Researcher: The target is a bacterial DUF4440 domain-containing protein, and the site is a largely helical surface bordered by loops and strands. The binder is an antibody Fv, numbered sequentially along each chain.

Target: MNSDHDILTALNRDYINSVQTCDVKRFDEILAPDFYCSNPDRSLVDRAGFLKQTARPIAIRNLKAEDVLIRIIGDAAIIHARTSYVMPDGSAGGGRYTDVWAKIGGQWLAVSAHVTR

Starting binder: VH: EVQLQESGPSLVKPSQTLSLTCSVTGDDVDVVILSWIRKFPGNKLEYMGYIDNFDNRYYHPSLKSRISITRDTSKNQYYLQLNSVTTEDTATYYCASWIDMVWGAGTTVTVSS VL: DIVLTQSPATLSVTPGDSVSLSCRASQSVNNKLHWYQQKSHESPRLLIKYASILQSGIPSRFSGSGSGTDFTLSINSVETEDFGMYFCQQYDLDSSTFGGGTKLEIK

A model of the two together, with the target as the first chain:
């Protein structure tokens, strides 16, 4: 059996890979029913809005999560990370995210995401 | 929120082509995956297939030789075509969005001489 | 094809009873098993995704359990609005089959 930290580490990797590859199928599996995302443009999108947002083609390349810190607090977990990627013009880009996960029905599901740039 | 509505003929003759339209309205009408499902007399459901926002398609193997699912994003419409129908294709046809967790109201099609 | 077998075909109960509905898959579907309710003259309504995740707006008397090949939908203290058809579905956004359904009816 994998530890919760190992599970969340793998889920964080899946999350970032799913952003890069527009993997709506994987997001549908890991997002909670009441998931919300705070976007850098100050919009708040619900689960369906987020899934539709991620389904659109993405122009950045080599998206990575770095300096990952996973904090487990009972049945909740907070993941902090920095992102790096390559912009369409070849220049470096990046941001930061803080995501909240909860153990629901025996599964870790993302309940909130907050993205800054 | 999104609403789906099926439309098309209620009666089709055997050997003809059944053509149905699913119209999408509401907020954020760009559904990611649009599915077609039918319910036979006797309450059996059959998943027929889908089309996604990259025009990837899946068709149930039993229907693969007869089915076509297409879309027109400028009209927010999705289409089902089922060729060479028989009386066994009599059913209520639904379109559904898994992402939006909604189904249309359904349209009943009878295949009869 | 993955075959889903639902049992029983019909379940007759009195409001207030607690019930369990079974869905068995011919091969493992991991947790990719979902439950729907369909009342007369209505479209199906999703109750549970991924075996156990209760959907928003669905009463807490509904719950799901199981993984692999054996799955259960439980209704604690059936209410009059719960009567109708219940279907399981295996689905991962690629392919799908449905079970034959269980009719929940008043005794």
């Amino acid at each position: 059996m994998n530890s919760d930290h190992d599970i969340l580490t793998a889920l964080n990797r899946d999350y970032i890979n799913s952003v890069q590859t527009c993997d709506v199928k994987r997001f549908d599996e890991i997002l909670a029913p009441d998931f919300y995302c705070s976007n850098p443009d100050r919009s708040l999108v619900d689960r369906a809005g987020f899934l539709k947002q991620t389904a659109r083609p993405i122009a950045i390349r080599n998206l990575k999560a770095e300096d990952v810190l996973i904090r487990i607090i009972g049945d909740a977990a907070i993941i902090h990370a920095r992102t790096s990627y390559v912009m369409p013009d070849g220049s470096a880009g990046g941001g930061r995210y803080t995501d909240v996960w909860a153990k629901i029905g025996g599964q870790w599901l993302a309940v909130s995401a907050h993205v800054t740039r | 929120e999104v609403q789906l509505q099926e439309s098309g003929p209620s009666l089709v003759k055997p050997s003809q082509t059944l053509s149905l339209t699913c119209s999408v309205t509401g907020d954020d009408v760009d559904v990611v995956i649009l599915s077609w499902i039918r319910k036979f007399p006797g309450n059996k459901l059959e998943y027929m297939g889908y089309i996604d926002n990259f025009d990837n398609r899946y068709y149930h193997p039993s229907l693969k030789s007869r089915i076509s699912i297409t879309r027109d994003t400028s009209k927010n419409q999705y289409y089902l075509q089922l060729n060479s129908v028989t009386t066994e294709d009599t059913a209520t046809y639904y379109c559904a969005s898994w992402i939006d967790m909604v189904w249309g109201a359904g349209t009943t099609v009878t295949v009869s001489s | 094809d993955i075959v889903l077998t639902q049992s029983p075909a019909t379940l007759s109960v009195t409001p207030g009873d607690s019930v369990s509905l079974s869905c068995r898959a011919s091969q493992s579907v991991n947790n990719k098993l979902h439950w729907y309710q369909q009342k007369s003259h209505e479209s199906p309504r999703l109750l549970i995704k991924y075996a156990s995740i209760l959907q928003s707006g669905i009463p807490s008397r509904f719950s799901g359990s199981g993984s692999g090949t054996d799955f259960t939908l439980s209704i604690n203290s059936v209410e009059t609005e719960d009567f109708g058809m219940y279907f399981c579905q295996q689905y991962d956004l690629d392919s799908s089959t449905f079970g034959g359904g269980t009719k929940l009816e008043i005794k």

How do they meet?

Modeller: Every structure and effect here is computed, with outcomes judged from predicted interfaces rather than measured. VH Val32 and VH Ile99 rest against a target patch of Val24, Ala48, Leu51, Lys52 and Ala55. VH Trp98 hydrogen-bonds to target Asp28, while VH Asp100 and VL Asp94 form salt bridges with target Lys52 and Lys25, respectively.

Researcher: Is complex formation favoured or disfavoured by VH V32Q with VH W98E?

Modeller: Strongly disfavoured, in the prediction. No reliable pose emerges, so the new contacts are unknown. Glutamine puts a polar group where valine packed, and glutamate may repel target Asp28, the tryptophan's former partner. The starting design remains the current lead.

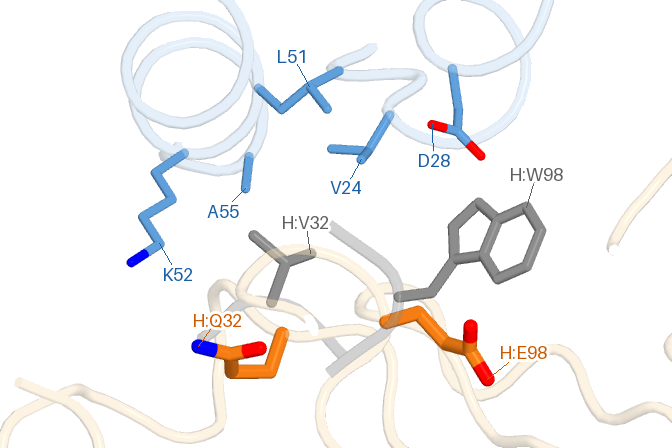
VH V32Q and W98E, old side chains in gray and new in orange, with target residues including Val24, Asp28 and Lys52 in blue. The close-ups each come from a single predicted structure, whose polar contacts are dashed; the discussion ignores those that don't recur across predictions.

Researcher: Are VL S52G and L54E a help, a hindrance or neither?

Modeller: Neither, for predicted binding, so they are not kept. Glycine gives up the serine's hydrogen bond to the target Gly105 backbone, suggesting that bond is dispensable. VL position 54 only grazes target Pro33 with either side chain.

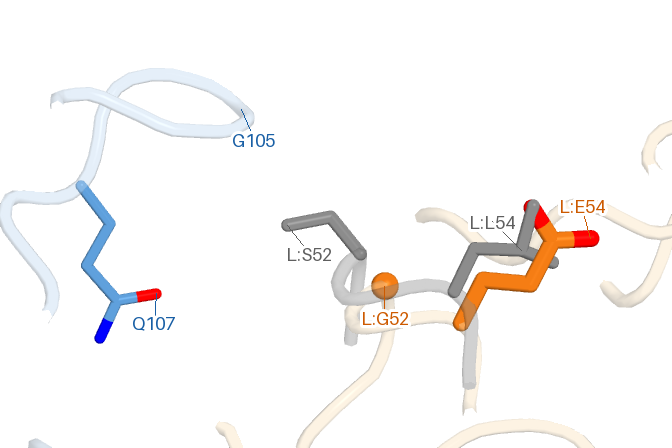
VL S52G and L54E with target Gly105 and Gln107.

Researcher: Would you expect VH I99Y to destabilise the complex?

Modeller: Yes, severe destabilisation is expected, and the change is dropped. The isoleucine, in CDR-H3, lies against target Ala48 and Leu51; with tyrosine, the binder cannot be placed confidently. A large ring with a hydroxyl probably fits this nonpolar patch poorly.

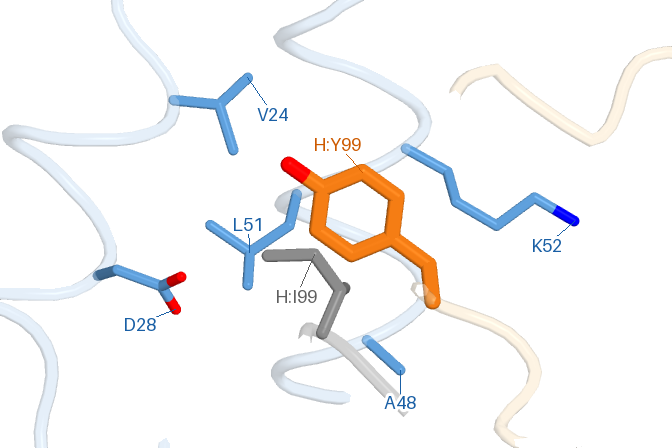
VH I99Y with target Ala48, Leu51 and Lys52.

Researcher: Evaluate the effect of VL D92R on affinity.

Modeller: Predicted affinity increases, making this the current lead. Neither side chain at this CDR-L3 position keeps steady contact with the target, so the contacts do not explain the gain. A longer-range attraction to acidic target residues such as Glu29 is one possibility.

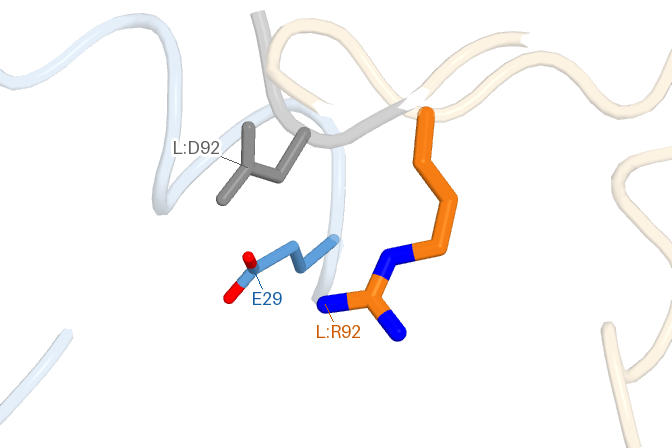
VL D92R with target Glu29.

Researcher: Were the binder to carry VH N53K, F54N and D100R, how would it fare?

Modeller: Likely far worse than the current lead, which stays; no dependable pose is predicted. VH Asn53 only brushed target Ala55 in the lead, but VH Phe54 covered target Cys22, Ala55 and Pro57. D100R also puts a positive charge where an acid paired with target Lys52. Any of the changes could contribute.

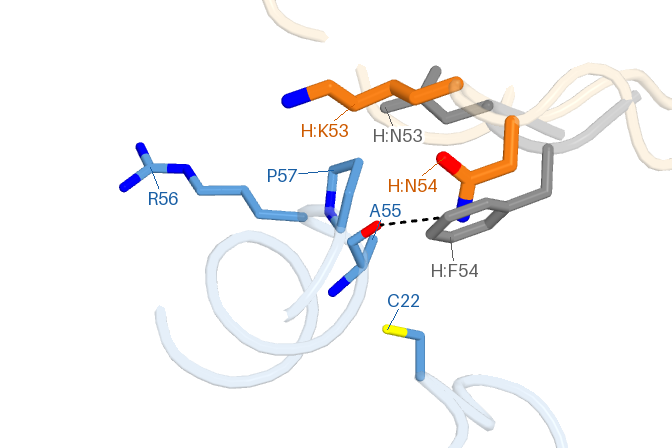
VH F54N and N53K with target Cys22, Ala55, Arg56 and Pro57.

Researcher: Do VH F54K and VL N31Y favour complex formation?

Modeller: They are predicted to favour it, and both join the current lead. VH Lys54 still lies against target Cys22 and adds hydrogen bonds to the backbone of target Thr21 and Cys22, which phenylalanine's ring cannot offer. VL Asn31 scarcely reached target Pro33, whereas the tyrosine rests on target Pro33 and Leu109 and hydrogen-bonds to the target Leu31 backbone. VL Asp94 loses its packing against target Lys25. Either change, or both, may account for the gain.

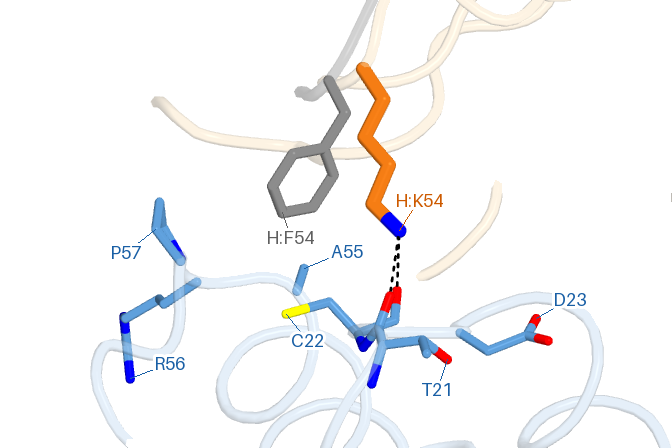
VH F54K with target Thr21, Cys22, Ala55 and Pro57.

Researcher: What is your verdict on VH V32F with VH I33F: help or hindrance?

Modeller: Neither, as modelled, and the current lead stands. VH Phe32 keeps the valine's contacts with target Lys52 and Ala55 and reaches target Arg56, which gains a salt bridge to VH Asp28. VH Phe33 presses on target Val24 and Lys25, where isoleucine only skimmed the former. More contact need not mean a better design.

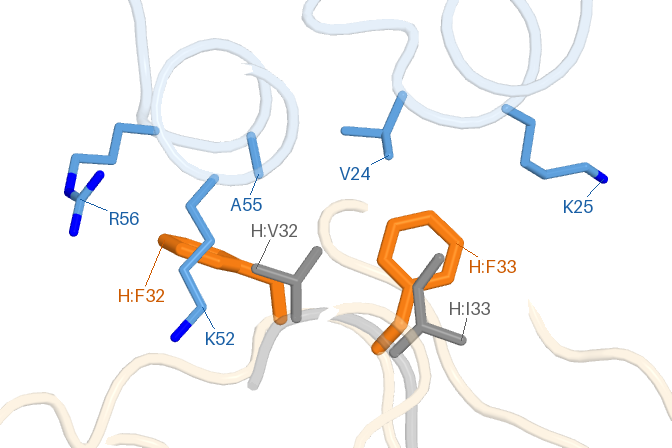
VH V32F and I33F with target Val24, Lys25, Lys52, Ala55 and Arg56.

Researcher: Would VH K54W, VH I99M and VL Y91K destabilise the complex?

Modeller: Yes, greatly, according to the prediction, so none is kept. Tryptophan trades the lysine's backbone hydrogen bonds for packing against target Ala55, and VH Asn53 loses its bond to that alanine. Methionine retains target Leu51 and Lys52 but shifts from target Ala48 to Val24. VL Lys91 loses the tyrosine's faint contact with target Asp28. New packing, including VL Ile53 on target Asp34, apparently cannot compensate.

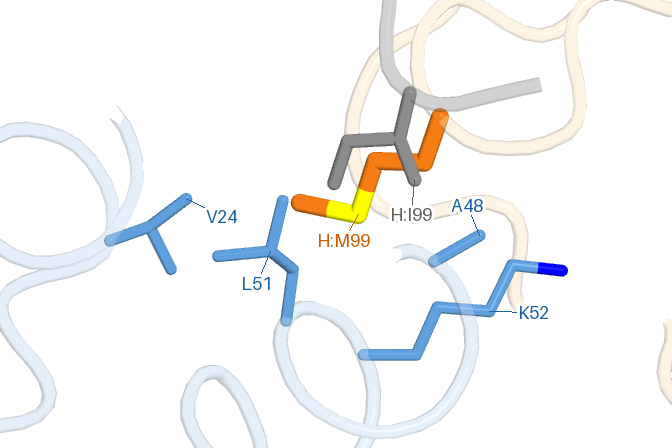
VH I99M with target Val24, Ala48, Leu51 and Lys52.

Researcher: How do VH D28S, VH D30S and VL Y91S affect affinity?

Modeller: There is no discernible effect on predicted affinity, and the step is not carried forward. VH Ser28 loses the salt bridge to target Lys52, while VH Ser30 sits closer against that lysine than the aspartate did. VL Ser91 gives up a marginal contact with target Asp28. The lost bridge may be expendable or offset by the other changes.

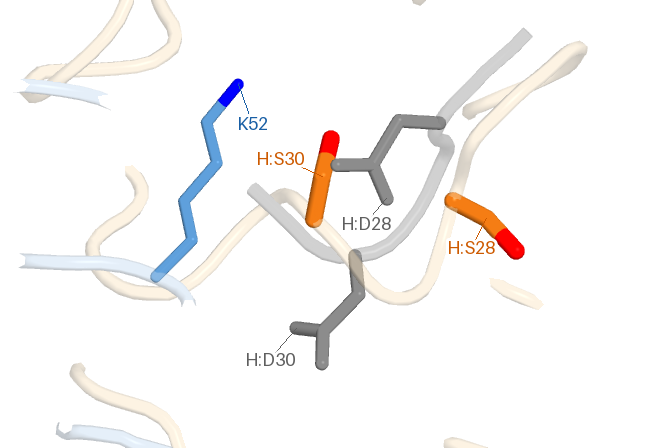
VH D30S and D28S with target Lys52.

Researcher: How would a binder with VH V32F, VH D52L and VL K32R fare?

Modeller: Better, by the prediction, and it becomes the current lead. VH Phe32 again extends to target Arg56, and VH Leu52 meets target Lys25, where the aspartate had no lasting contact. VL Arg32 keeps the lysine's salt bridge and backbone bond with target Asp28, and also bonds to the target Glu29 backbone, as suits a side chain rich in hydrogen-bond donors. It remains near the like-charged target Arg47.

Elsewhere, VH Asp28 pairs with target Arg56, VH Asp30 gains a backbone hydrogen bond with target Lys52, and VH Ile33 settles on target Val24. Bonds from VH Lys54 to target Cys22 and VL Tyr31 to target Leu31 disappear, as does the packing of VL Tyr50 on target Arg47. V32F brought no gain alongside I33F, and no single change can be credited here.

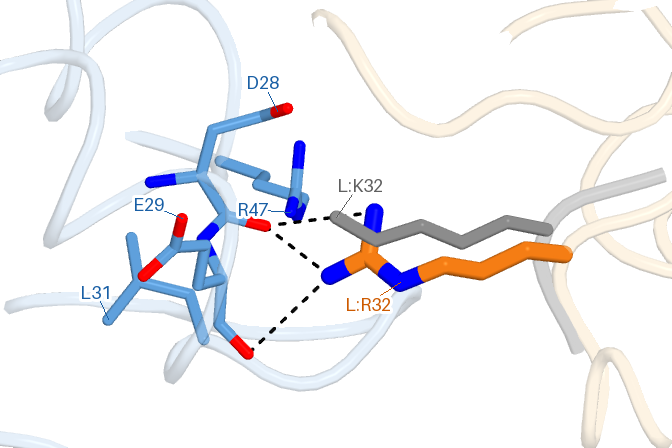
VL K32R with target Asp28, Glu29, Leu31 and Arg47.

Researcher: Is complex formation favoured by VH L52I, VH I99V and VL D94E?

Modeller: It is heavily disfavoured in the prediction, so the current lead holds. VH Ile52 only brushes target Val24 and Lys25, loosening the leucine's packing. VH Val99 still meets target Ala48, Leu51 and Lys52, and VL Glu94 keeps the salt bridge to target Lys25 while adding packing. The contacts explain little of so large a drop, though valine may fill its space less well.

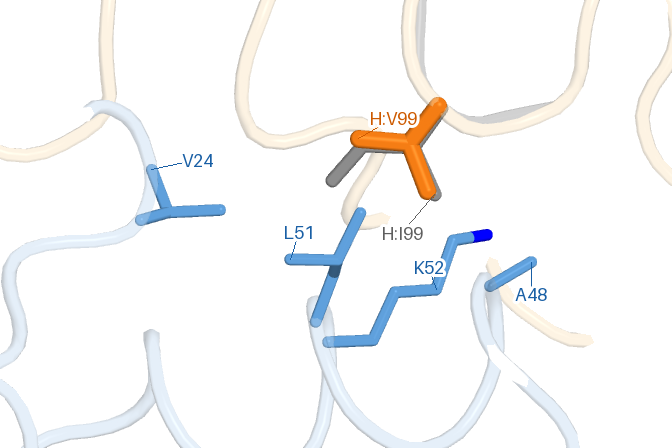
VH I99V with target Val24, Ala48, Leu51 and Lys52.

Researcher: Do VH I99F, VL Y50W and VL L93W help or hinder?

Modeller: They are a large hindrance to predicted binding and are discarded. VH Phe99 adds target Val24 to the isoleucine's contacts, and VL Trp93 spreads from target Lys25 to Val24 and Asp28, hydrogen-bonding to the last. VL Trp50 stays on target Pro33 but replaces the tyrosine's hydrogen bond to target Arg47 with packing. VH Asp30, Ile33 and Asn53 each lose a contact, suggesting that the added bulk displaces neighbouring loops.

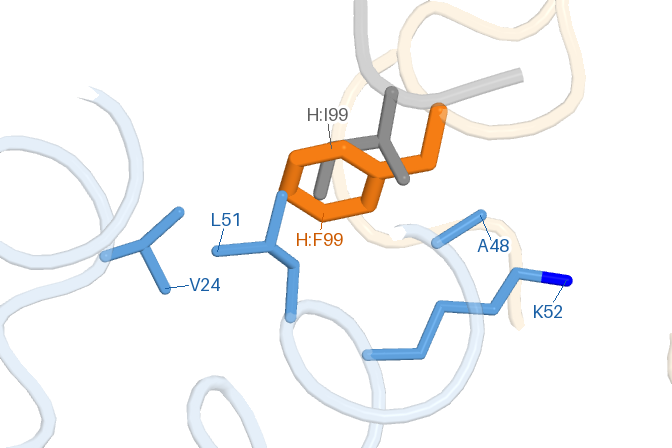
VH I99F with target Val24, Ala48, Leu51 and Lys52.

Researcher: Would you expect VH N53L, W98H and D100W to destabilise the complex?

Modeller: Yes, I expect a large loss of stability, leaving the current lead in place. VH Leu53 still touches target Ala55, but its side chain cannot make the asparagine's bonds to the backbone of target Cys22 and Ala55. VH His98 loses the hydrogen bond to target Asp28, and VH Trp100 the salt bridge to target Lys52. VH Phe32 also shifts from target Arg56 towards Val24 and Leu51. Removing these polar anchors together is the likely cause.

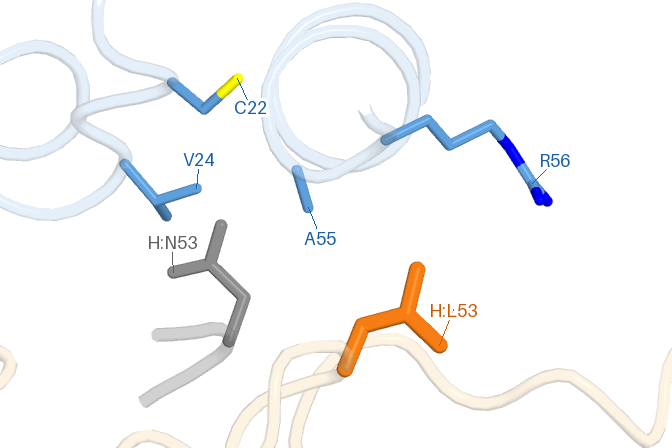
VH N53L with target Cys22, Val24, Ala55 and Arg56.

Researcher: Evaluate the effect of VH D30T, VH I99L and VL L93Q on affinity.

Modeller: Predicted affinity falls sharply, and the step is rejected. There is no trustworthy pose to inspect. Threonine removes the charge that paired with target Arg56, leucine moves the branch point against the target Ala48 and Leu51 patch, and glutamine replaces a nonpolar contact with target Lys25. Their effects cannot be separated.

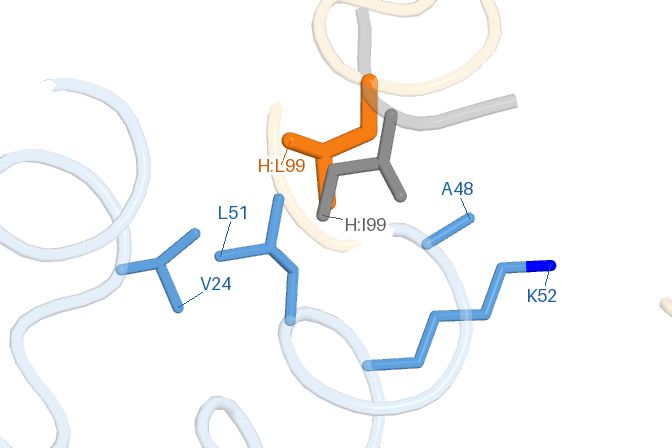
VH I99L with target Val24, Ala48, Leu51 and Lys52.

Researcher: Were the binder to carry VH I33L, K54T and I99L, how would it compare?

Modeller: It is predicted to fare far worse than the current lead, which is retained. VH Leu33 loses contact with target Val24, and the short VH Thr54 lacks the lysine's bond to the target Thr21 backbone. VH Leu99 keeps the isoleucine's partners, yet VH Asp28 and Phe32 let go of target Arg56. Altered branching may reseat the loops, although no change is isolated.

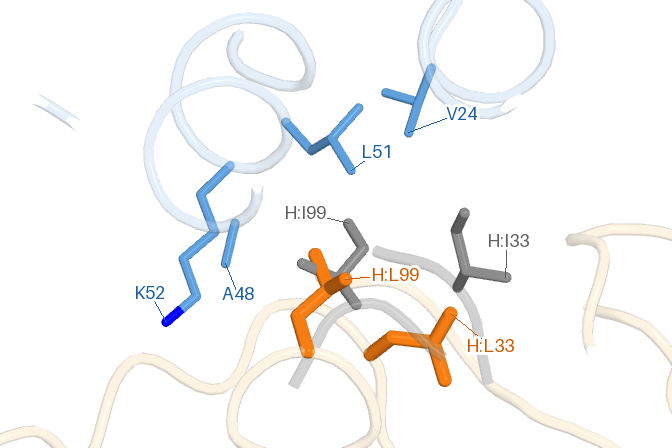
VH I99L and I33L with target Val24, Ala48, Leu51 and Lys52.

Researcher: Which design comes out best?

Modeller: The one carrying VH V32F, D52L and F54K with VL N31Y, K32R and D92R. It is predicted to bind far better than the start, and its interface is modelled with confidence.

Final binder: VH: EVQLQESGPSLVKPSQTLSLTCSVTGDDVDVFILSWIRKFPGNKLEYMGYILNKDNRYYHPSLKSRISITRDTSKNQYYLQLNSVTTEDTATYYCASWIDMVWGAGTTVTVSS VL: DIVLTQSPATLSVTPGDSVSLSCRASQSVNYRLHWYQQKSHESPRLLIKYASILQSGIPSRFSGSGSGTDFTLSINSVETEDFGMYFCQQYRLDSSTFGGGTKLEIK

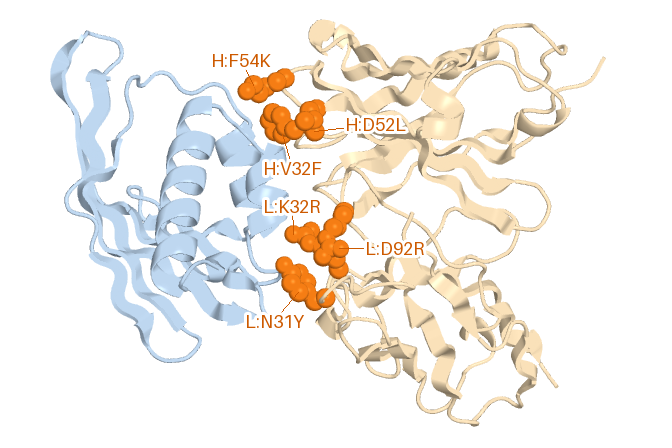
The whole final complex, with the target in pale blue, the binder in pale orange and side chains that differ from the start as orange spheres.

Researcher: What does this target want from a binder?

Modeller: The predictions favour isoleucine at VH 99, against target Ala48, Leu51 and Lys52. Every step replacing it fares far worse, which suggests that shape matters as well as hydrophobicity, though only tyrosine appears as a lone change.

Around it, they favour polar anchors: VH Trp98 and VL Arg32 at target Asp28, acids at VH 100 and VL 94 for target Lys52 and Lys25, and hydrogen-bond donors at VH 53 and 54 for the backbone of target Thr21, Cys22 and Ala55. Packing comes from aromatic VH Phe32 near target Ala55 and VL Tyr31 on target Pro33, with aliphatic VH Ile33 and Leu52 on target Val24 and Lys25. These preferences rest on grouped changes, whereas arginine at VL 92 helps on its own, without a steady contact.

The predictions argue against stripping the CDR-H3 polar anchors, placing like charges opposite target Asp28 or Lys52, and adding large rings merely to gain contact.